A proline in a surface loop, with a cluster of glutamates close by, marks the site considered here on L-ectoine synthase from Alphaproteobacteria. All the structures and outcomes below are computed, and none has been checked by experiment.

Target sequence: MIVRDFNKIIKDERERVVSDAQWSSVRMLLADDGMGFSFHITFLEPGSEHTFEYKNHFESVYCMQGKGSITDIATGETHEIKPGVMYALDKHDRHILRAEEELVMACCFNPPVTGKEVHQADGSYALESA

Starting minibinder, 83 residues: MVEVELEFADGSTAIVTMPRKEKQALYRSAYKEAKKIHAAYVEENGLDPYDPETQEVLRQIFRQVLFEYNERVLEEQQQRAAQ

The two are predicted to dock like this:
């Protein structure tokens, strides 16, 4: 059984927190935990806009708090994000994620991220070599 | 053009339309102002920036700034419509 406390992580386990200028991610499960997926709490700053594409992972996202939108670049469709909304990038979809109010989201990646990935200019994670 | 639901301090709302770029700029500019006010407040009170209570103050400041900005947006839209 694995138990991790978000508040303890942000105070005492800063190595699990990855930040960029306008977003951050708190890593609660990673590849070495052996679950077959990783689990993160992600924050987007109000008014931020990011283009992401996760070529090597499927991502499922559940909005816990906030308001924003996601645009599917392939179709041009935009969907509202608010508490209770989930989306899944089942085709590694390139998308535009926009925050109006701060977005707080639970994110699941399969296969899992290792926590050592660097976000690339195209909004993707590079595969981590062992 | 997208619809924007503007919220005000008294709990009322108004729906306006604007370019998506203006919608994002509204929230971004309100957050930048809120960050400046919050930084001064944190320094003046010697607060711990990682404290959840300190972070909640930033969210409260952002909502107040946004209420003020929303009033400005509505007034400007009404003035444009009157011209």
């Amino acid at each position: 059984m694995i138990v991790r406390d978000f508040n303890k992580i942000i105070k005492d386990e800063r190595e699990r927190v990855v930040s960029d200028a306008q977003w951050s991610s708190v890593r609660m499960l990673l590849a070495d935990d052996g679950m077959g997926f990783s689990f993160h709490i992600t924050f987007l700053e109000p008014g931020s806009e990011h283009t992401f594409e996760y070529k090597n992972h499927f991502e499922s996202v559940y909005c816990m708090q906030g308001k924003g939108s996601i645009t599917d670049i392939a179709t041009g469709e935009t969907h509202e994000i608010k508490p209770g909304v989930m989306y899944a990038l089942d085709k590694h979809d390139r998308h535009i994620l926009r925050a109006e109010e701060e977005l707080v989201m639970a994110c699941c990646f399969n296969p899992p991220v290792t926590g050592k990935e660097v976000h690339q200019a195209d909004g993707s994670y590079a595969l981590e070599s062992a | 053009m997208v619809e924007v639901e503007l919220e005000f301090a008294d709990g009322s709302t108004a729906i306006v339309t604007m370019p998506r770029k203006e919608k994002q700029a509204l929230y971004r500019s309100a957050y930048k102002e809120a960050k400046k006010i919050h930084a001064a407040y944190v320094e003046e009170n010697g607060l711990d920036p990682y404290d959840p209570e300190t972070q909640e103050v930033l969210r409260q400041i952002f909502r107040q700034v946004l209420f003020e900005y929303n009033e400005r947006v509505l007034e400007e839209q009404q003035q444009r419509a009157a011209q």

That proline is the target's Pro46, and its acidic neighbours are Glu45, Glu100, Glu101 and Glu102. The binder meets them with two helices, while the loop between the helices reaches target Arg14. Each step makes several swaps in the binder and is compared with the reference, the best design so far.

## Step 1: Positions 5 and 20

Serine in place of Glu5, with leucine in place of Arg20, is predicted to diminish binding. Position 5, on a strand, gives up only a glancing contact. Leu20, on the first helix, still rests against target Arg98 and removes a pairing of like charges, but binder Arg28 loses its contacts with target Gln22, Glu45 and Pro46. The starting design remains the reference.

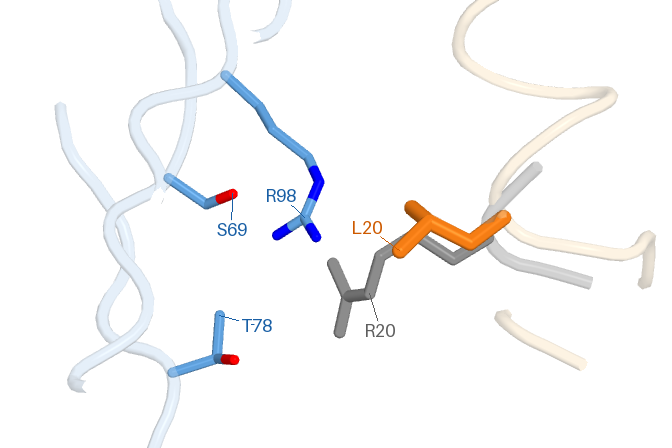
Leucine in place of Arg20 near target Ser69, Thr78 and Arg98, with the old side chain gray, the new one orange and target residues blue. In every panel, a dashed line is a polar contact in that particular model; the description keeps to bonds found in a majority of the models.

## Step 2: Positions 7, 52 and 67

Aspartate in place of Glu7, glutamine in place of Pro52 and lysine in place of Phe67 leave predicted binding about level, and are not kept. None of the new side chains engages the target firmly. Binder Arg28 loses the same contacts as in step 1, so that loss alone probably does not explain the earlier decline.

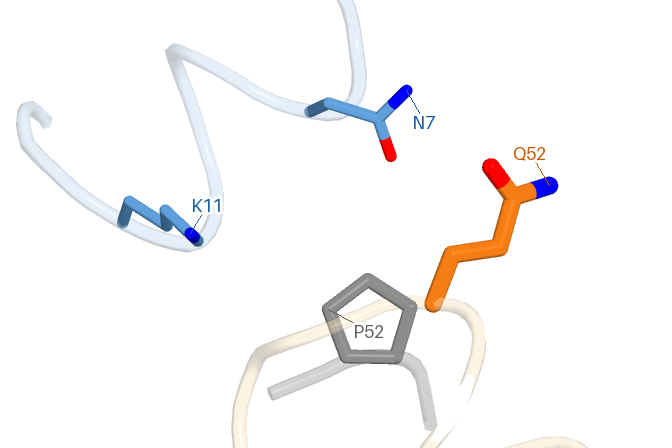
Glutamine in place of Pro52, with target Asn7 and Lys11.

## Step 3: Positions 20 and 50

Methionine in place of Arg20 and asparagine in place of Tyr50 are predicted to diminish binding sharply. The variant cannot be placed reliably on the target. In the reference, the ring of Tyr50 lies against target Arg14, and a small amide may cover that side chain poorly.

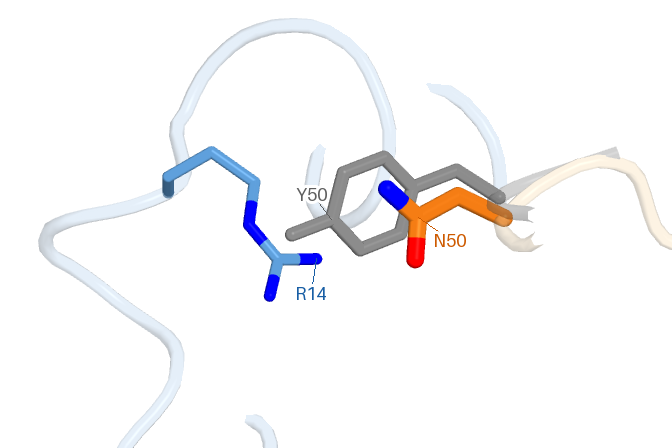
Asparagine in place of Tyr50, overlaid on the reference pose beside target Arg14.

## Step 4: Positions 20 and 50 again

Lysine in place of Arg20 and phenylalanine in place of Tyr50 greatly diminish predicted binding. Phe50 keeps the contact with target Arg14, whereas Lys20 leaves target Arg98 and only grazes Thr78. Binder Lys35 even gains a salt bridge to target Glu45, so the contacts do not explain so large a drop.

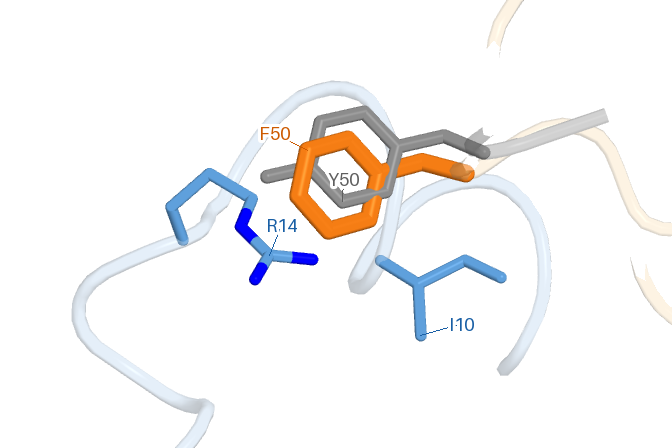
Phenylalanine in place of Tyr50, with target Ile10 and Arg14.

## Step 5: Positions 24, 27 and 59

Together, tyrosine in place of Gln24, histidine in place of Tyr27 and threonine in place of Arg59 are predicted to diminish binding severely. The amide of Gln24 hydrogen-bonds to the target backbone at Gly47, Ser48 and Ala99, while tyrosine covers the area without those bonds. Thr59, on the second helix, loses the salt bridge to target Glu102. New contacts, including a bond from His27 to the backbone of target Glu100, apparently fail to compensate.

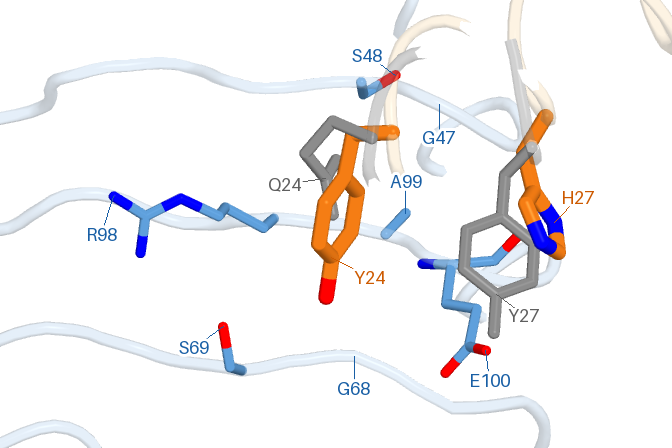
Tyrosine in place of Gln24 and histidine in place of Tyr27, with target Gly47, Ser48, Arg98, Ala99 and Glu100.

## Step 6: Positions 20 and 63

Predicted binding diminishes with leucine in place of Arg20 and lysine in place of Arg63. Lysine keeps the positive charge but is shorter, and the salt bridge to target Glu101 fades to a faint contact. Leu20 and binder Arg28 behave as in step 1, so the shared leucine is also a suspect.

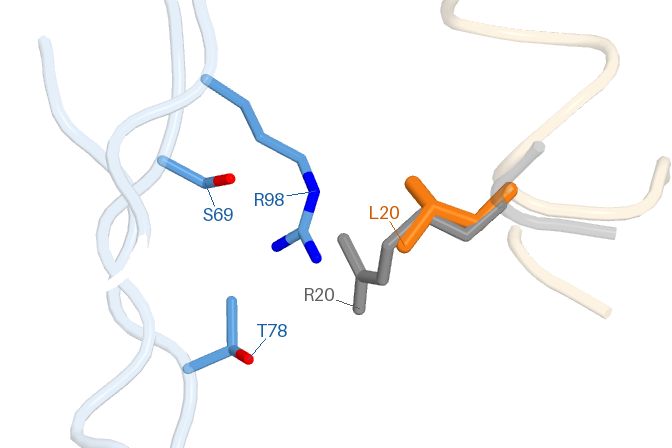
Leucine in place of Arg20, with target Ser69, Thr78 and Arg98.

## Step 7: Positions 28, 52 and 62

Alanine in place of Arg28, valine in place of Pro52 and leucine in place of Phe62 are predicted to diminish binding greatly. No dependable complex emerges. In the reference, Arg28 pairs with target Glu45 and bonds to the backbone of target Pro46, against which Phe62 also rests. Shrinking both plausibly loosens the hold on this loop from both helices.

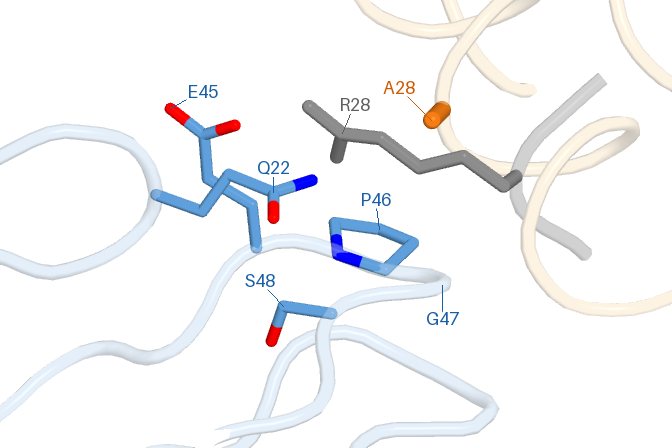
Alanine in place of Arg28, with target Gln22 and Glu45 through Ser48.

## Step 8: Positions 31 and 59

With phenylalanine in place of Tyr31 and asparagine in place of Arg59, predicted binding diminishes steeply. The binder's placement becomes uncertain. One swap removes a hydroxyl from the ring lying on target Glu45 and Pro46, and the other removes the charge paired with target Glu102. Either could matter on so acidic a surface.

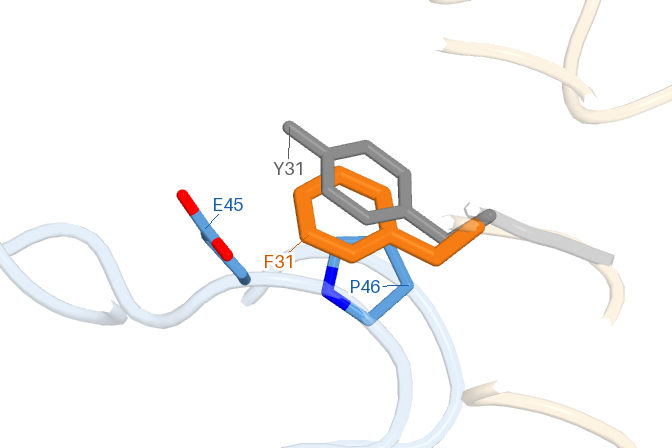
Phenylalanine in place of Tyr31, overlaid on the reference pose beside target Glu45 and Pro46.

## Step 9: Positions 28 and 63

Asparagine in place of Arg28, joined by histidine in place of Arg63, is predicted to diminish binding heavily. The modelled arrangement is too doubtful to read. The arginines form salt bridges to target Glu45 and Glu101 respectively, which shorter, largely neutral side chains are unlikely to replace.

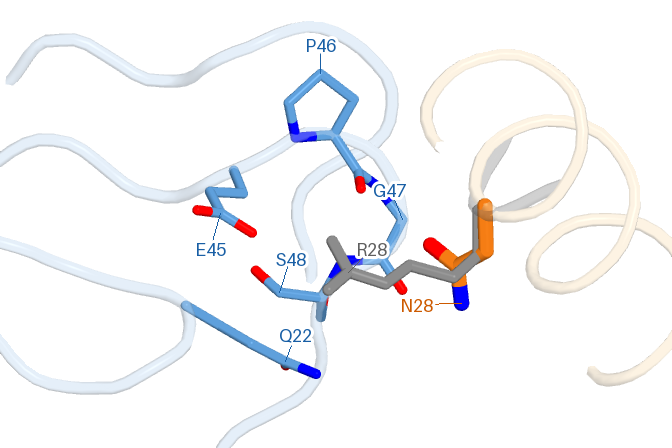
Asparagine in place of Arg28, overlaid on the reference pose with target Gln22 and Glu45 through Ser48.

## Step 10: Positions 24 and 27

Aspartate in place of Gln24 and lysine in place of Tyr27 sharply diminish predicted binding. Again there is no trustworthy placement. Unlike glutamine, a charged aspartate cannot donate hydrogen bonds to backbone carbonyls, and lysine lacks the flat face that Tyr27 lays on target Glu100. Both differences may contribute.

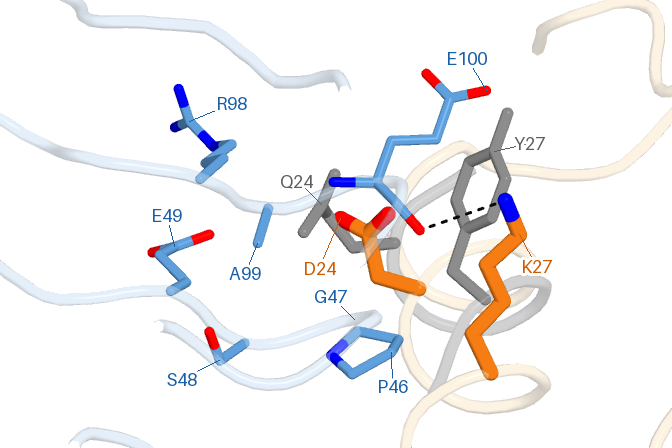
Aspartate in place of Gln24 and lysine in place of Tyr27, with target Pro46 through Glu49 and Arg98 through Glu100.

## Step 11: Positions 20, 52 and 55

Glutamine in place of Arg20, glutamine in place of Pro52 and arginine in place of Gln55 are predicted to boost binding, and this design becomes the reference. Gln20 stays against target Arg98 without a like charge and, unlike leucine, remains polar, which may suit that neighbour. Arg55 adds a contact with target Phe43, while Gln52 brushes target Phe6, Asn7 and Ile10. The gain cannot be assigned to any one swap.

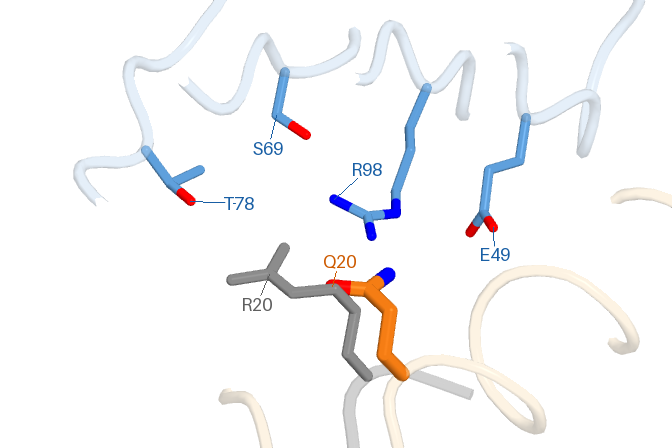
Glutamine in place of Arg20, with target Glu49, Ser69, Thr78 and Arg98.

## Step 12: Positions 24 and 27 again

Asparagine in place of Gln24 and threonine in place of Tyr27 diminish predicted binding, so neither is kept. The shorter Asn24 trades the backbone bonds for a hydrogen bond to target Glu49. Thr27 touches target Pro46 and Gly47 but no longer covers Glu100, a possible source of the loss.

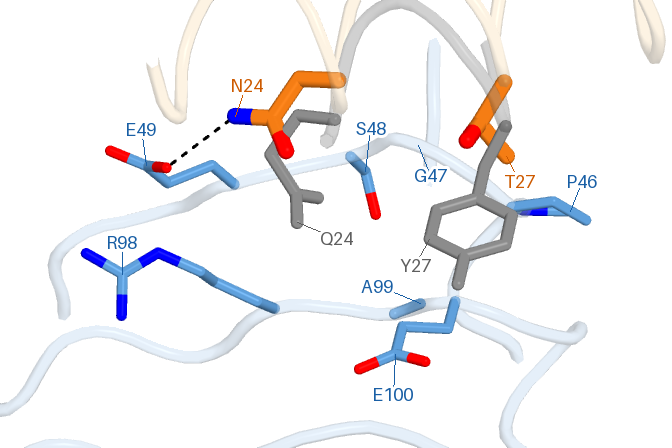
Asparagine in place of Gln24 and threonine in place of Tyr27, with target Pro46 through Glu49 and Arg98 through Glu100.

## Step 13: Positions 20, 28 and 62

Leucine in place of Gln20, lysine in place of Arg28 and leucine in place of Phe62 are predicted to diminish binding severely. The variant finds no convincing position on the target. Lysine may not reproduce arginine's spread of hydrogen bonds at target Glu45 and Pro46, but both leucines have also appeared in unfavourable variants, so the cause stays open.

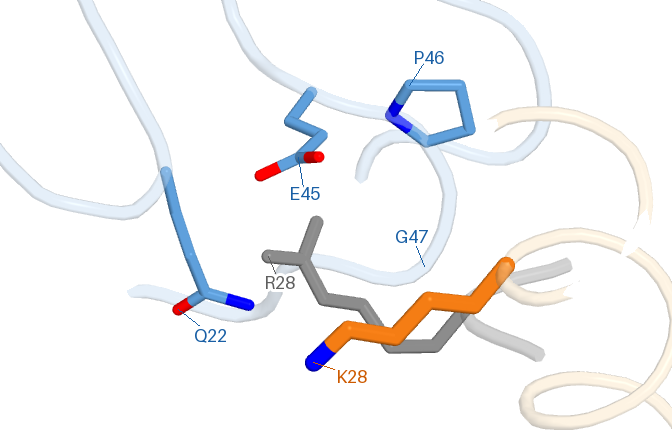
Lysine in place of Arg28, with target Gln22, Glu45, Pro46 and Gly47.

## Step 14: Positions 24 and 62

Asparagine in place of Gln24 and tyrosine in place of Phe62 boost predicted binding, and both carry forward. Tyr62 keeps the ring against target Pro46 and Glu101 and adds a hydrogen bond to the backbone of target Glu100. Asn24 again bonds to target Glu49, while binder Arg28 exchanges its earlier contacts for a bond to the backbone of target Gly47. Since step 12 also has Asn24, the difference likely lies in gaining Tyr62, retaining Tyr27, or both.

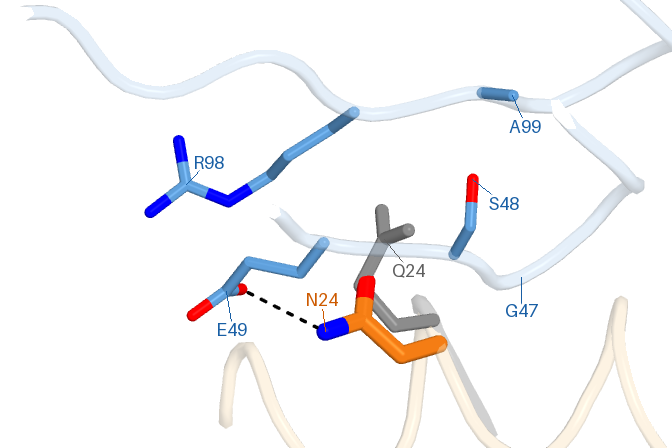
Asparagine in place of Gln24, with target Gly47, Ser48, Glu49, Arg98 and Ala99.

## Step 15: Positions 31 and 50

Tryptophan in place of Tyr31, with arginine in place of Tyr50, is predicted to boost binding, giving a new reference. The larger indole spans target Glu45, Pro46 and Glu102 and donates a hydrogen bond to Glu45. Position 50 moves from target Lys11 and Arg14 to Ile10. The second helix may share the credit, as its Gln52 settles on target Phe6, its Arg55 pairs with target Glu102 and its Glu56 bonds to target Gln65.

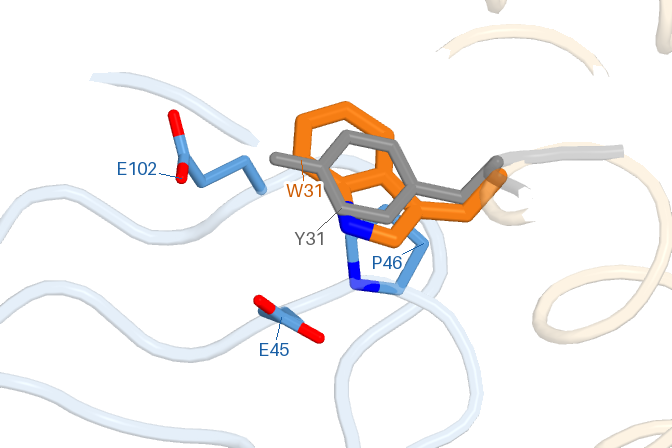
Tryptophan in place of Tyr31, with target Glu45, Pro46 and Glu102.

## Step 16: Positions 28 and 31

Tyrosine in place of Arg28 and phenylalanine in place of Trp31 greatly diminish predicted binding. With no reliable complex to inspect, chemistry offers two possible reasons. Phenylalanine cannot make the indole's hydrogen bond to target Glu45, and tyrosine puts a rigid, neutral ring where a flexible cation reaches target Gly47.

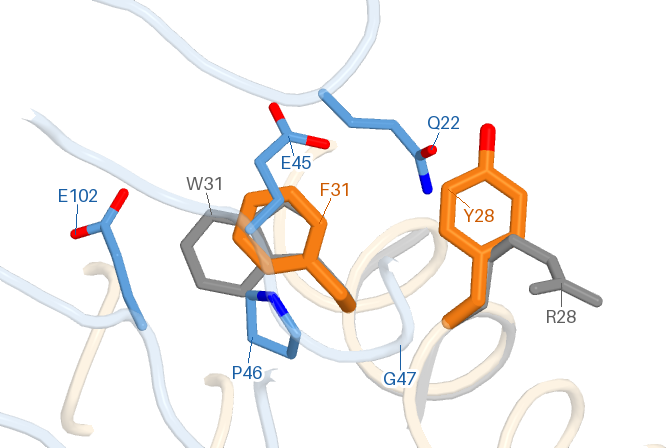
Phenylalanine in place of Trp31 and tyrosine in place of Arg28, overlaid on the reference pose with target Gln22, Glu45, Pro46, Gly47 and Glu102.

## Step 17: Positions 20, 27 and 55

Arginine in place of Gln20, phenylalanine in place of Tyr27 and glutamate in place of Arg55 are predicted to diminish binding steeply. How this variant would sit is unclear. In the reference arrangement, Arg20 would face target Arg98 and Glu55 would face target Glu102, both probably repulsive. Any cost of losing the Tyr27 hydroxyl cannot be separated from these.

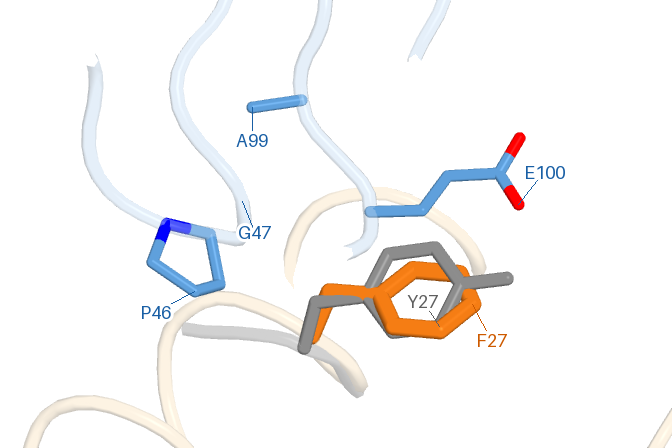
Phenylalanine in place of Tyr27, overlaid on the reference pose with target Pro46, Gly47, Ala99 and Glu100.

## Step 18: Positions 52 and 59

With tyrosine in place of Gln52 and valine in place of Arg59, predicted binding diminishes and the reference stands. Tyr52 stays on target Phe6 and adds a hydrogen bond to target Gln65. However, Val59 cannot form the salt bridge to target Glu102, and binder Arg50 and Glu56 lose their partners, which seems to outweigh the gain.

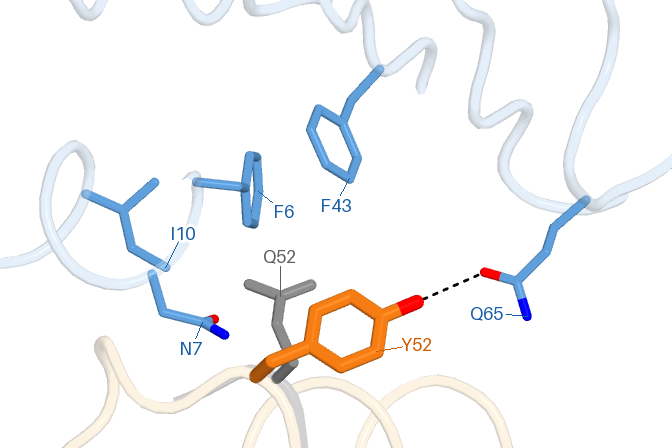
Tyrosine in place of Gln52, with target Phe6, Asn7, Ile10, Phe43 and Gln65.

## What the predictions favour

The best design is that of step 15: MVEVELEFADGSTAIVTMPQKEKNALYRSAWKEAKKIHAAYVEENGLDPRDQETREVLRQIYRQVLFEYNERVLEEQQQRAAQ

It carries Gln20, Gln52 and Arg55 from step 11, Asn24 and Tyr62 from step 14, and Trp31 and Arg50 from step 15. Together these are predicted to boost binding greatly over the start, and the interface is modelled with confidence.

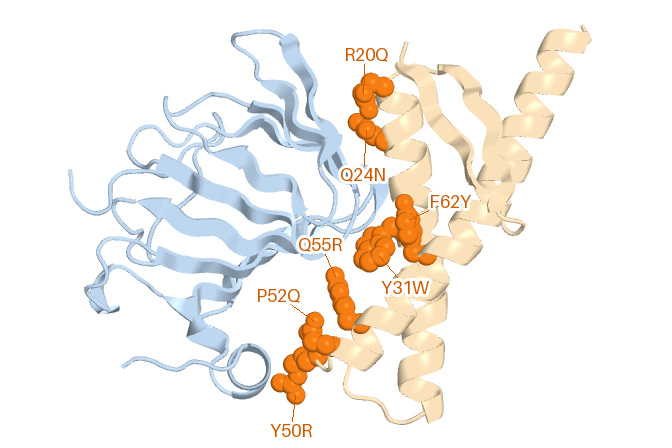
The final complex, with the target pale blue, the binder pale orange and side chains that differ from the start as orange spheres.

Because the swaps always come in groups, preferences at single positions are inferences. Around target Pro46, the predictions favour aromatic side chains with a polar group: tryptophan at binder position 31 and tyrosine at 27 and 62. For the acidic cluster they favour long cations, with binder Lys23 meeting target Glu100, Arg63 meeting target Glu101, and Arg55 and Arg59 meeting target Glu102. Neutral amides suit position 20, beside target Arg98, and position 24, beside target Glu49. At the edge, binder Arg50 and Gln52 lie against the target helix bearing Phe6 and Ile10.

The predictions argue against replacing binder Tyr27, Arg28, Arg59 or Arg63, since every variant that does so fares worse, even with a similar side chain. They also disfavour designs with leucine at 20 or 62, phenylalanine at 31, or an acid at 24 or 55, where it would face the target's own glutamates.